Substitutions in an antibody Fv against a UreE-like protein

The target is the urease accessory protein UreE-like protein from Chthoniobacter, possibly a single domain of it.

Target sequence: MELIYHALSEQPESLPVLRIPVERLTLAKRRWRGVAEDGQEFGFDLETPLADGAAVFQSEVAVYVLAQKYEPVLEVRTSECGVRNGGDAARLGWMIGNLHFQIEIVEDVVRVMDDPAVRQLFEREGIIYSACKRVFHPLSGGHRH

Starting Fv, with heavy chain (HC) and light chain (LC) each numbered sequentially: VH: EVQLQESGPSLVKPSQTLSLTCSVTGDRVNKEEWSWIRKFPGNKLEYMGYIDYDGDTYYHPSLKSRISITRDTSKNQYYLQLNSVTTEDTATYYCASDKELVWGAGTTVTVSS VL: DIVLTQSPATLSVTPGDSVSLSCRASQSVSLHLHWYQQKSHESPRLLIKYATILDSGIPSRFSGSGSGTDFTLSINSVETEDFGMYFCQQSYSKPYTFGGGTKLEIK

Structure prediction before any mutation:
Amino acid sequence: MELIYHALSEQPESLPVLRIPVERLTLAKRRWRGVAEDGQEFGFDLETPLADGAAVFQSEVAVYVLAQKYEPVLEVRTSECGVRNGGDAARLGWMIGNLHFQIEIVEDVVRVMDDPAVRQLFEREGIIYSACKRVFHPLSGGHRH
Amino acid sequence: EVQLQESGPSLVKPSQTLSLTCSVTGDRVNKEEWSWIRKFPGNKLEYMGYIDYDGDTYYHPSLKSRISITRDTSKNQYYLQLNSVTTEDTATYYCASDKELVWGAGTTVTVSS
Amino acid sequence: DIVLTQSPATLSVTPGDSVSLSCRASQSVSLHLHWYQQKSHESPRLLIKYATILDSGIPSRFSGSGSGTDFTLSINSVETEDFGMYFCQQSYSKPYTFGGGTKLEIK
């Protein structure tokens, strides 16, 4: 098992990439274990959590990078889904935030974890959503304290 | 603009395996949910199953023992295999994008000896 | 499985008539109900998505209404190109299911 204390400062461009799959909530931790695609085991003991895609180890044959797993999400395309203007989009974000869920915004899509409370909110408000799986990178909350 | 095109044999003998290919343009087979749907001679439609962006599959319970959906991300294609076919599997087969609600042109497969 | 029941099975009309097609779900599908048109030897063409949203390029004489279990596709002033089969589909719960269809034919 290789021990990782920090990300690589530079990523070699000439070596094949092997991925270390990891759940989003595990990736947010400072201490965790992962297994790469080739079966190589890693132990993480970090000063700060690493980001999705970080390069963490280089062998003679490969560079190992973190690969956040896909997870169930709900998506609302604000141009089509009962959201006709900026006010409607702001209200959507406010309603989701009022339930204490984080969102990700990708172009005109609002993405949130797939949760019964969020489904119930959207159905009650007549908001059209798609259930799918994504690599989910929610916005950092401004909550520090 | 997602486009889908089915290809494969039009005639398959009973007890053999039906194999179809869906070629996708305008999107990636590892980014969305991609399905197979068939239309029987009575205009009845059946959702056969899907493959998701991460390779997970769903199969209709009535087909679960006989169906396999796979993909090749380098060719941007996904595939249907239906084992042990009978004349009751005679249908027009469609591939479809579940996100965009777009269907391929369809390919008619006859199961006959 | 969620059963979608379309009625009537056949509608015979004269061009210029206005018609309504029914789709009823065995349990709520919320707004996740879509309407397709299929002409002979063609693939299904999406008309209405999510109960009420007209798909791009579809004539405004088509409209959809309903939520939950009862849905309607309306065609205001049927044109000769509108004759064919119409299907509803739910995308609320797997497996996704389809209605048995309504044939719109010339009287």

All structures and binding effects here are computed predictions, and none has been measured.

Step 1 examines HC E32Y in CDR-H1, where the glutamate forms a salt bridge with the target's Arg134. Predicted binding is diminished by it. The variant has no reliable pose, so its contacts cannot be read, though a bulky neutral ring may be a poor replacement for an acid near arginine. The starting design remains the baseline.

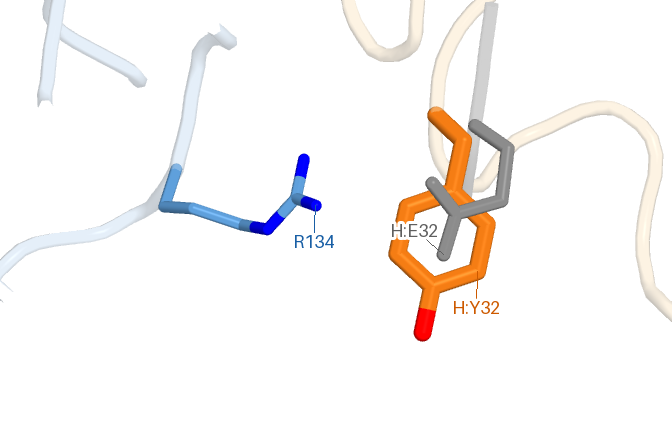
HC E32Y near target Arg134, with the old side chain in gray, the new one in orange and the target in blue. Throughout, dashed lines are the polar contacts of just the one model drawn; the text counts only contacts that most of the models share.

Step 2 is HC N30T, at a CDR-H1 residue that only grazes target Tyr70. With it in place, modelled binding is stronger than for the baseline. Threonine also just brushes Tyr70, but other contacts shift: HC Asp54 packs against Tyr70, HC Lys99 pairs with target Glu75, and HC Glu32 loses its bridge to target Arg134. The benefit may be indirect, with the β-branched side chain adjusting the loop. The substitution is carried forward.

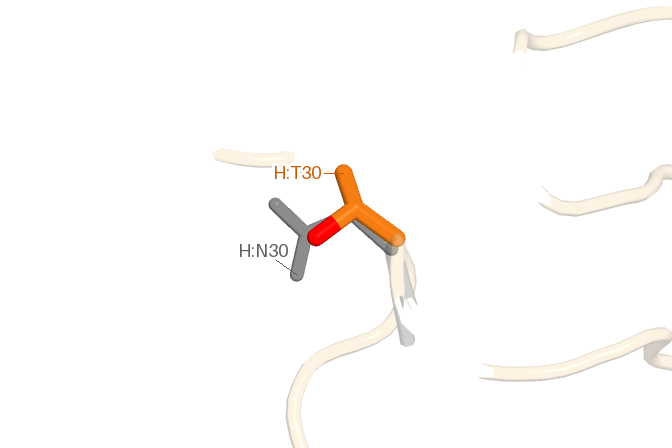
HC N30T, with no target residue close enough to be drawn.

Step 3, HC K99E, reverses a charge in CDR-H3. The lysine bridges to target Glu75 and hydrogen-bonds to Ser130, but also lies near the positive Arg134. The variant's predicted interaction gains strength over the baseline. Glutamate gives up both lysine contacts and forms a salt bridge with Arg134, while HC Asp54 leaves target Tyr70. Turning repulsion into attraction probably outweighs the losses, and this becomes the baseline.

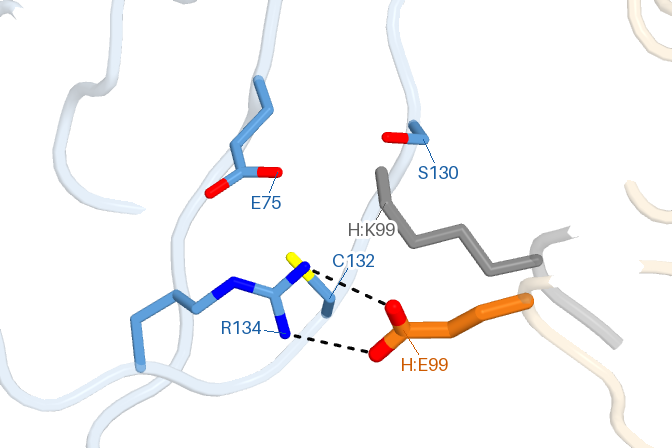
HC K99E with target Glu75, Ser130, Cys132 and Arg134.

Step 4 combines HC K31L + LC K49N. HC Lys31 in CDR-H1 has marginal contact with target Tyr70, and LC Lys49, a framework residue, forms a salt bridge with target Glu80. Relative to the baseline, the pair makes the computed interaction much weaker. No dependable pose emerges. Removing the partner of Glu80 is a plausible cause, but the two substitutions cannot be separated, and neither is kept.

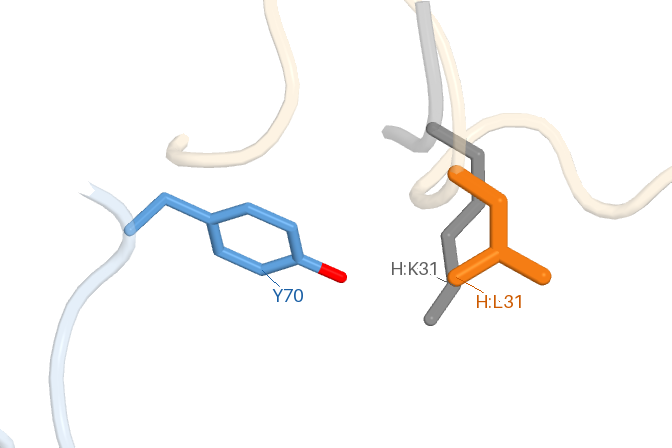
HC K31L with target Tyr70.

Step 5 is HC D52W + LC L31N. The CDR-H2 aspartate packs against target Lys133 and pairs with its charge, while the CDR-L1 leucine rests on target Gly126 and Ile128. Put simply, the pair is predicted to make this binder stick far less tightly. Its placement on the target is uncertain. One substitution removes a charge partner and the other makes a hydrophobic contact residue polar, so either could be responsible. Both are dropped.

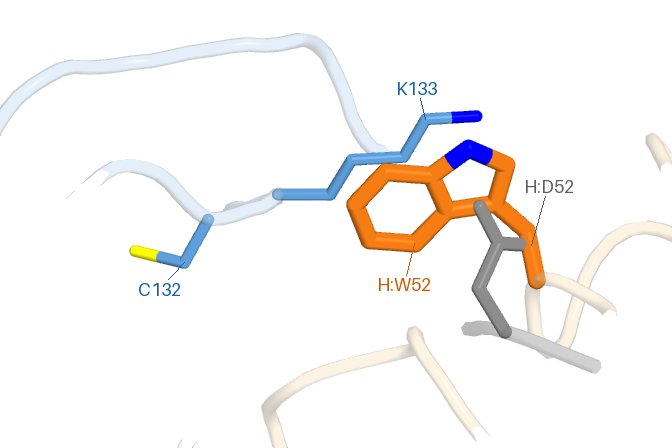
HC D52W with target Cys132 and Lys133.

Step 6 examines HC Y53R in CDR-H2, where the ring lies against target Tyr70, Cys132 and Lys133. Predicted binding is greatly diminished. Arginine still packs on Tyr70 and Lys133 and hydrogen-bonds to the Lys133 backbone, but it loses Cys132 and brings a positive charge close to target Arg134. That repulsion and the missing aromatic surface probably outweigh the hydrogen bond, and tyrosine stays.

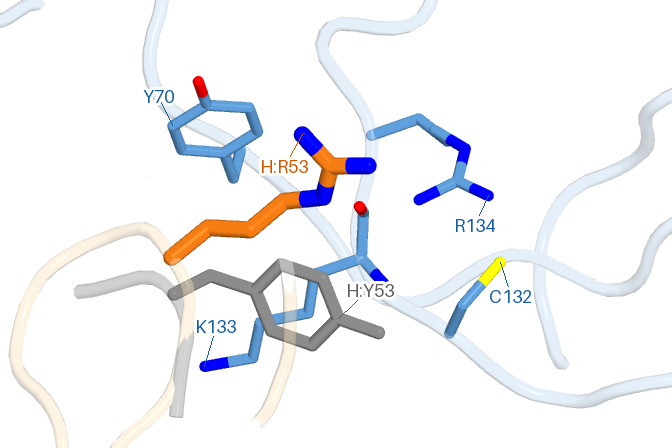
HC Y53R with target Tyr70, Cys132, Lys133 and Arg134.

Step 7 is LC Y92S in CDR-L3, whose tyrosine both packs against and hydrogen-bonds to target Glu123. With it in place, modelled binding is weaker than for the baseline. Serine makes no lasting contact, apparently being too short to reach despite its hydroxyl. HC Asp54 gains packing on target Tyr70 but loses its bridge to Lys133; HC Asp52 stops packing on Lys133, and LC Leu31 leaves target Gly126. The baseline is unchanged.

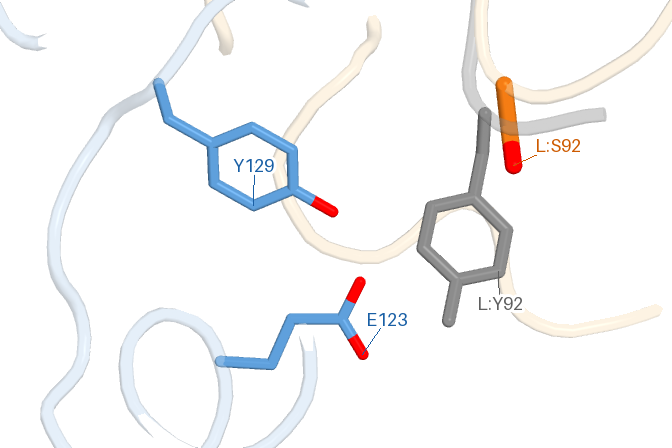
LC Y92S with target Glu123 and Tyr129.

Step 8 joins HC D56K + LC Y50S. The CDR-H2 aspartate forms a salt bridge with target Lys133, and the CDR-L2 tyrosine packs on target Ile128. The variant's computed interaction loses a great deal of strength against the baseline. The new lysine faces the like charge of Lys133, and HC Asp52 no longer packs there. Serine still touches Ile128, though it has less surface to offer. Repulsion is a likely contributor, but neither substitution is isolated, and both are discarded.

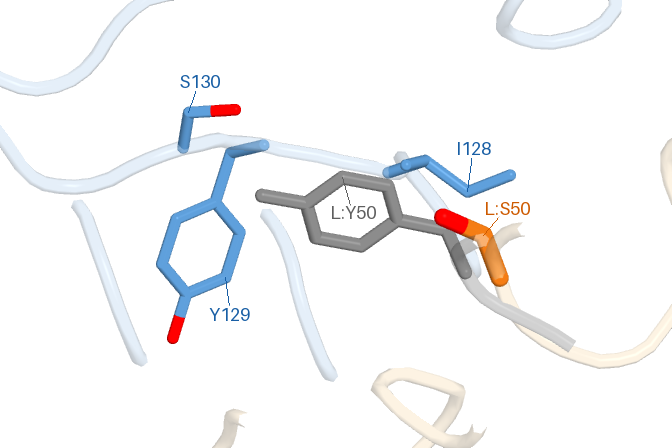
LC Y50S with target Ile128, Tyr129 and Ser130.

Step 9, HC T30W, returns to the CDR-H1 threonine that skims target Tyr70. Relative to the baseline, it makes the predicted interaction weaker. Tryptophan has equally little contact with Tyr70, so the added bulk buys no packing. The contacts do not explain the decline, and threonine is retained.

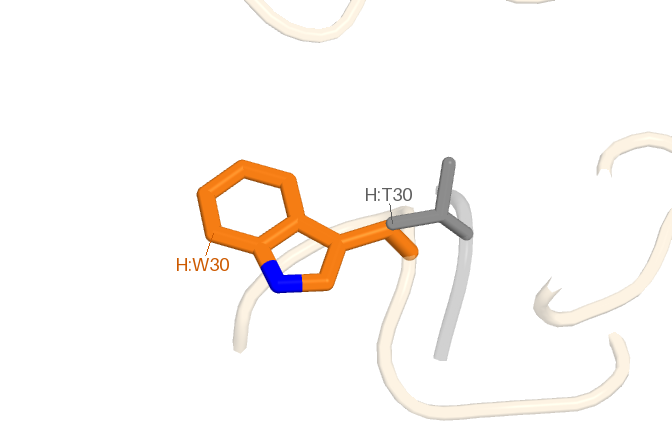
HC T30W, with no target residue near enough to show.

Step 10 is HC D52Y alone, replacing the aspartate that packs and pairs with target Lys133. It is predicted to make the binder stick much less tightly. The model cannot place the variant with confidence. As with tryptophan in step 5, a large neutral ring replaces a small acid, so lost charge, crowding or both may be at work. Aspartate stays.

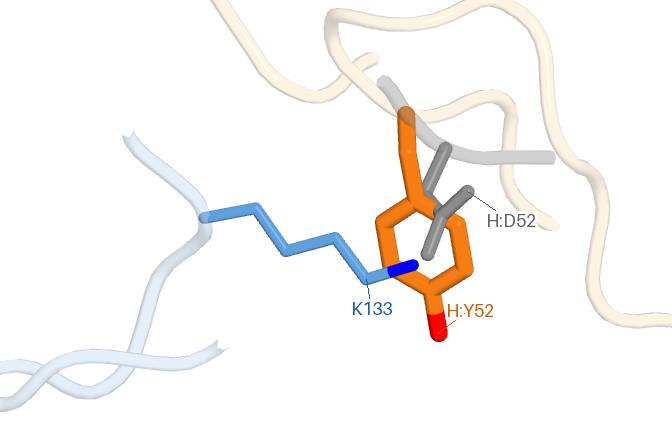
HC D52Y with target Lys133.

Step 11 examines LC Y50R + LC I53L in CDR-L2. Both original residues pack on target Ile128, and the isoleucine also touches target Glu80. Modelled binding is sharply diminished. Locally the contacts look sound: arginine still reaches Ile128 and bridges to Glu80, and leucine keeps both of isoleucine's partners.

Farther away, HC Thr30 and HC Asp54 gain contacts with target Tyr70, and HC Tyr53 hydrogen-bonds to the Lys133 backbone. However, Lys133 loses its packing with HC Asp52 and its bridge to HC Asp54, and LC Ser30 leaves target Glu123. The new salt bridge may come at the price of a shifted fit. The pair is not kept.

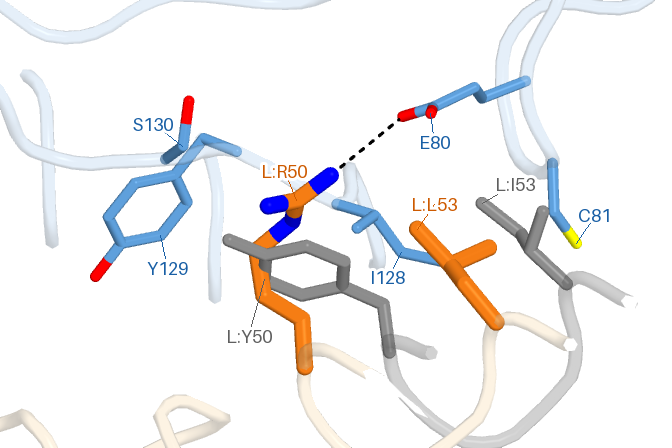
LC Y50R + LC I53L with target Glu80, Cys81, Ile128, Tyr129 and Ser130.

Step 12, HC D52N, swaps the aspartate paired with target Lys133 for a neutral amide of almost the same shape. With it in place, predicted binding is far weaker than for the baseline. Asparagine hardly touches Lys133, and a new hydrogen bond from LC Tyr50 to target Ser130 does not compensate. Since size is preserved, the negative charge appears to be what matters, which also fits the aromatic replacements. The baseline stands.

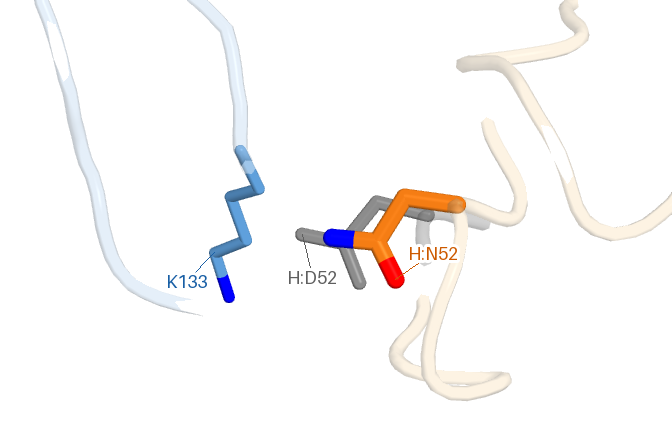
HC D52N with target Lys133.

Step 13 is HC E32D + LC S30A. HC Glu32 has no persistent target contact in the current baseline, and LC Ser30 in CDR-L1 packs against target Glu123. The variant's computed interaction gains strength over the baseline. Aspartate likewise makes no lasting contact, and alanine keeps the packing on Glu123, so the serine hydroxyl seems dispensable. The contacts do not account for the gain, and neither substitution can be credited alone. Both are carried forward.

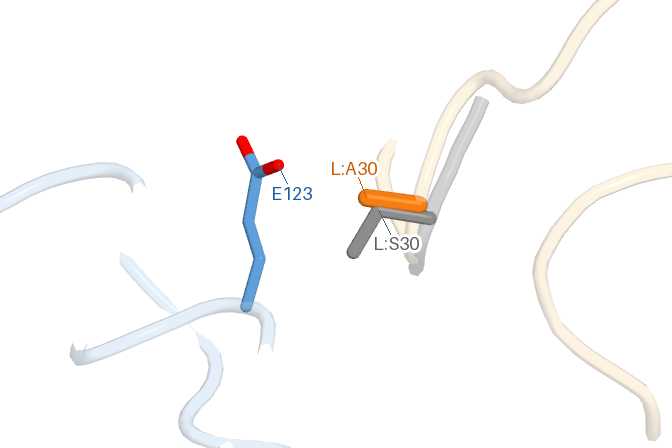
LC S30A with target Glu123.

Step 14 tries LC Y92R, replacing the tyrosine that packs and hydrogen-bonds with target Glu123. Relative to the baseline, it makes the predicted interaction neither clearly stronger nor weaker. Arginine forms a salt bridge with Glu123 but also approaches the positive target Arg119. Unlike serine, it is long enough to reach the glutamate, and it may simply trade one useful contact for another. Tyrosine stays.

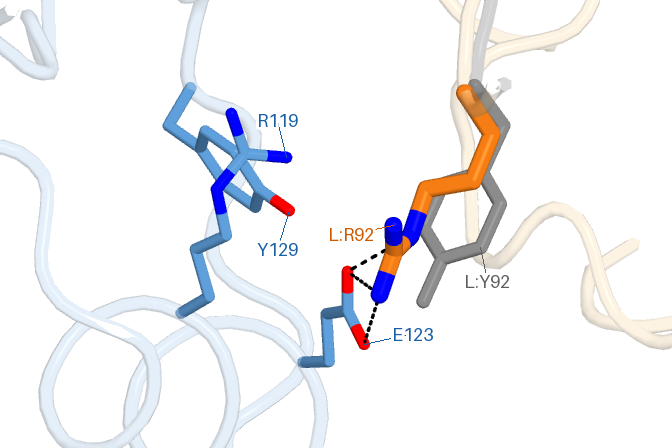
LC Y92R with target Arg119, Glu123 and Tyr129.

Step 15 combines HC D52Q + LC I53Y. The aspartate is paired with target Lys133, and the isoleucine packs on target Glu80 and Ile128. Together they are predicted to make the binder stick far less tightly. Glutamine packs on Lys133 without a salt bridge. Tyrosine keeps Ile128, trades Glu80 for target Cys81 and hydrogen-bonds to the Gly82 backbone, while HC Asp54 gains packing on target Tyr70. Given step 12, the missing charge could be enough to explain the result, leaving tyrosine's own effect unknown. Neither is kept.

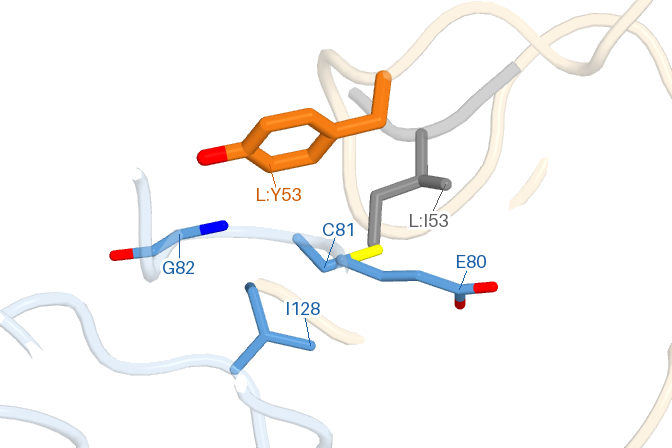
LC I53Y with target Glu80, Cys81, Gly82 and Ile128.

Step 16 examines LC I53R alone, at the same isoleucine lying against target Glu80 and Ile128. Predicted binding is diminished. Arginine keeps both contacts, adds target Cys81 and hydrogen-bonds to the Glu80 backbone, but LC Lys49 loses its salt bridge with Glu80. The long cation probably disturbs that existing pair without replacing it. Isoleucine stays.

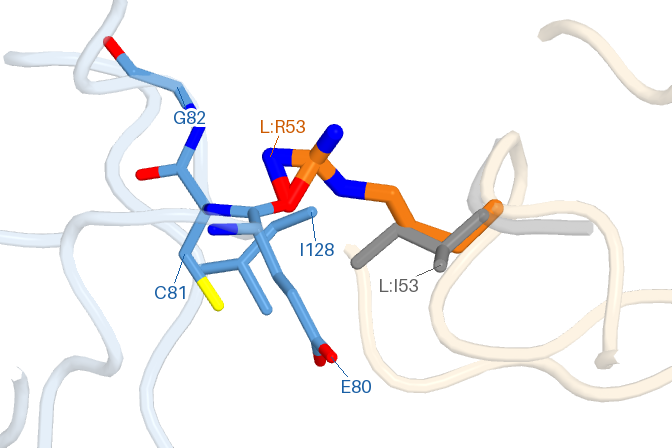
LC I53R with target Glu80, Cys81, Gly82 and Ile128.

Step 17 is HC V29I + LC Y92R. The CDR-H1 valine has no regular contact with the target, while the tyrosine packs and hydrogen-bonds with target Glu123. With the pair in place, modelled binding is about the same as for the baseline. Isoleucine also stays off the target, and arginine again bridges to Glu123. It shows no close approach to target Arg119 this time, so that repulsion alone is unlikely to explain the tie in step 14. The baseline is retained.

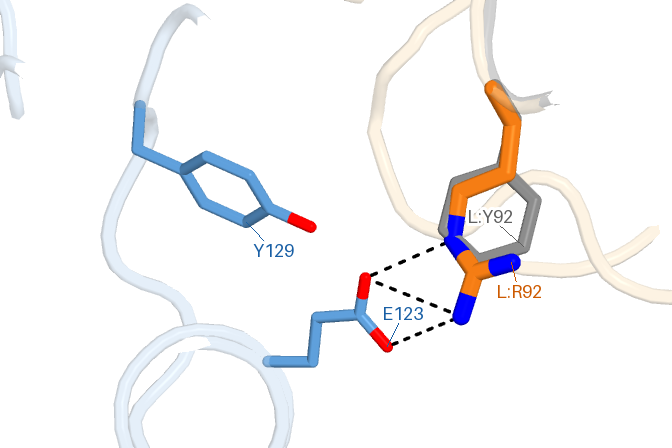
LC Y92R with target Glu123 and Tyr129.

The best design is the baseline from step 13, carrying HC N30T + HC E32D + HC K99E + LC S30A. It is predicted to bind far better than the starting Fv, and its interface is modelled with confidence.

Final sequence: VH: EVQLQESGPSLVKPSQTLSLTCSVTGDRVTKDEWSWIRKFPGNKLEYMGYIDYDGDTYYHPSLKSRISITRDTSKNQYYLQLNSVTTEDTATYYCASDEELVWGAGTTVTVSS VL: DIVLTQSPATLSVTPGDSVSLSCRASQSVALHLHWYQQKSHESPRLLIKYATILDSGIPSRFSGSGSGTDFTLSINSVETEDFGMYFCQQSYSKPYTFGGGTKLEIK

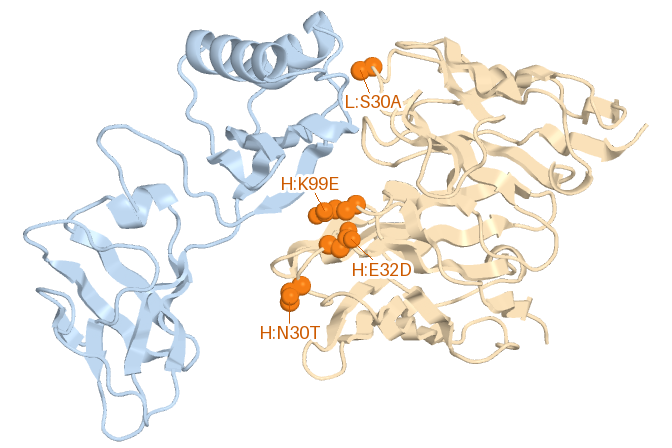
The whole final complex, with the target in pale blue, the binder in pale orange and side chains that differ from the start as orange spheres.

The predictions favor acidic side chains facing the target's Lys133 and Arg134. HC Asp52, Asp54 and Asp56 all pair with Lys133, and HC Glu99 pairs with Arg134. HC Asp52 looks especially important, since every variant replacing it fares far worse, even with asparagine. Beside these acids, aromatic HC Tyr53 covers target Tyr70, Cys132 and Lys133, and HC Lys31 hydrogen-bonds to Tyr70.

On the light chain, the predictions favor keeping hydrophobic LC Leu31, Tyr50 and Ile53 around target Ile128, and positive LC Lys49 opposite Glu80, although most of that evidence comes from paired substitutions. LC His32, never varied, packs on target Tyr129 and hydrogen-bonds to its backbone. Target Glu123 suits a long hydrogen-bond donor at LC 92, either tyrosine or arginine, with a small residue sufficient at LC 30.

The models argue against positive charge near target Lys133 and Arg134, large aromatics at HC 30, 32 and 52, a short side chain at LC 92, and new CDR-L2 contacts that come at the expense of existing salt bridges.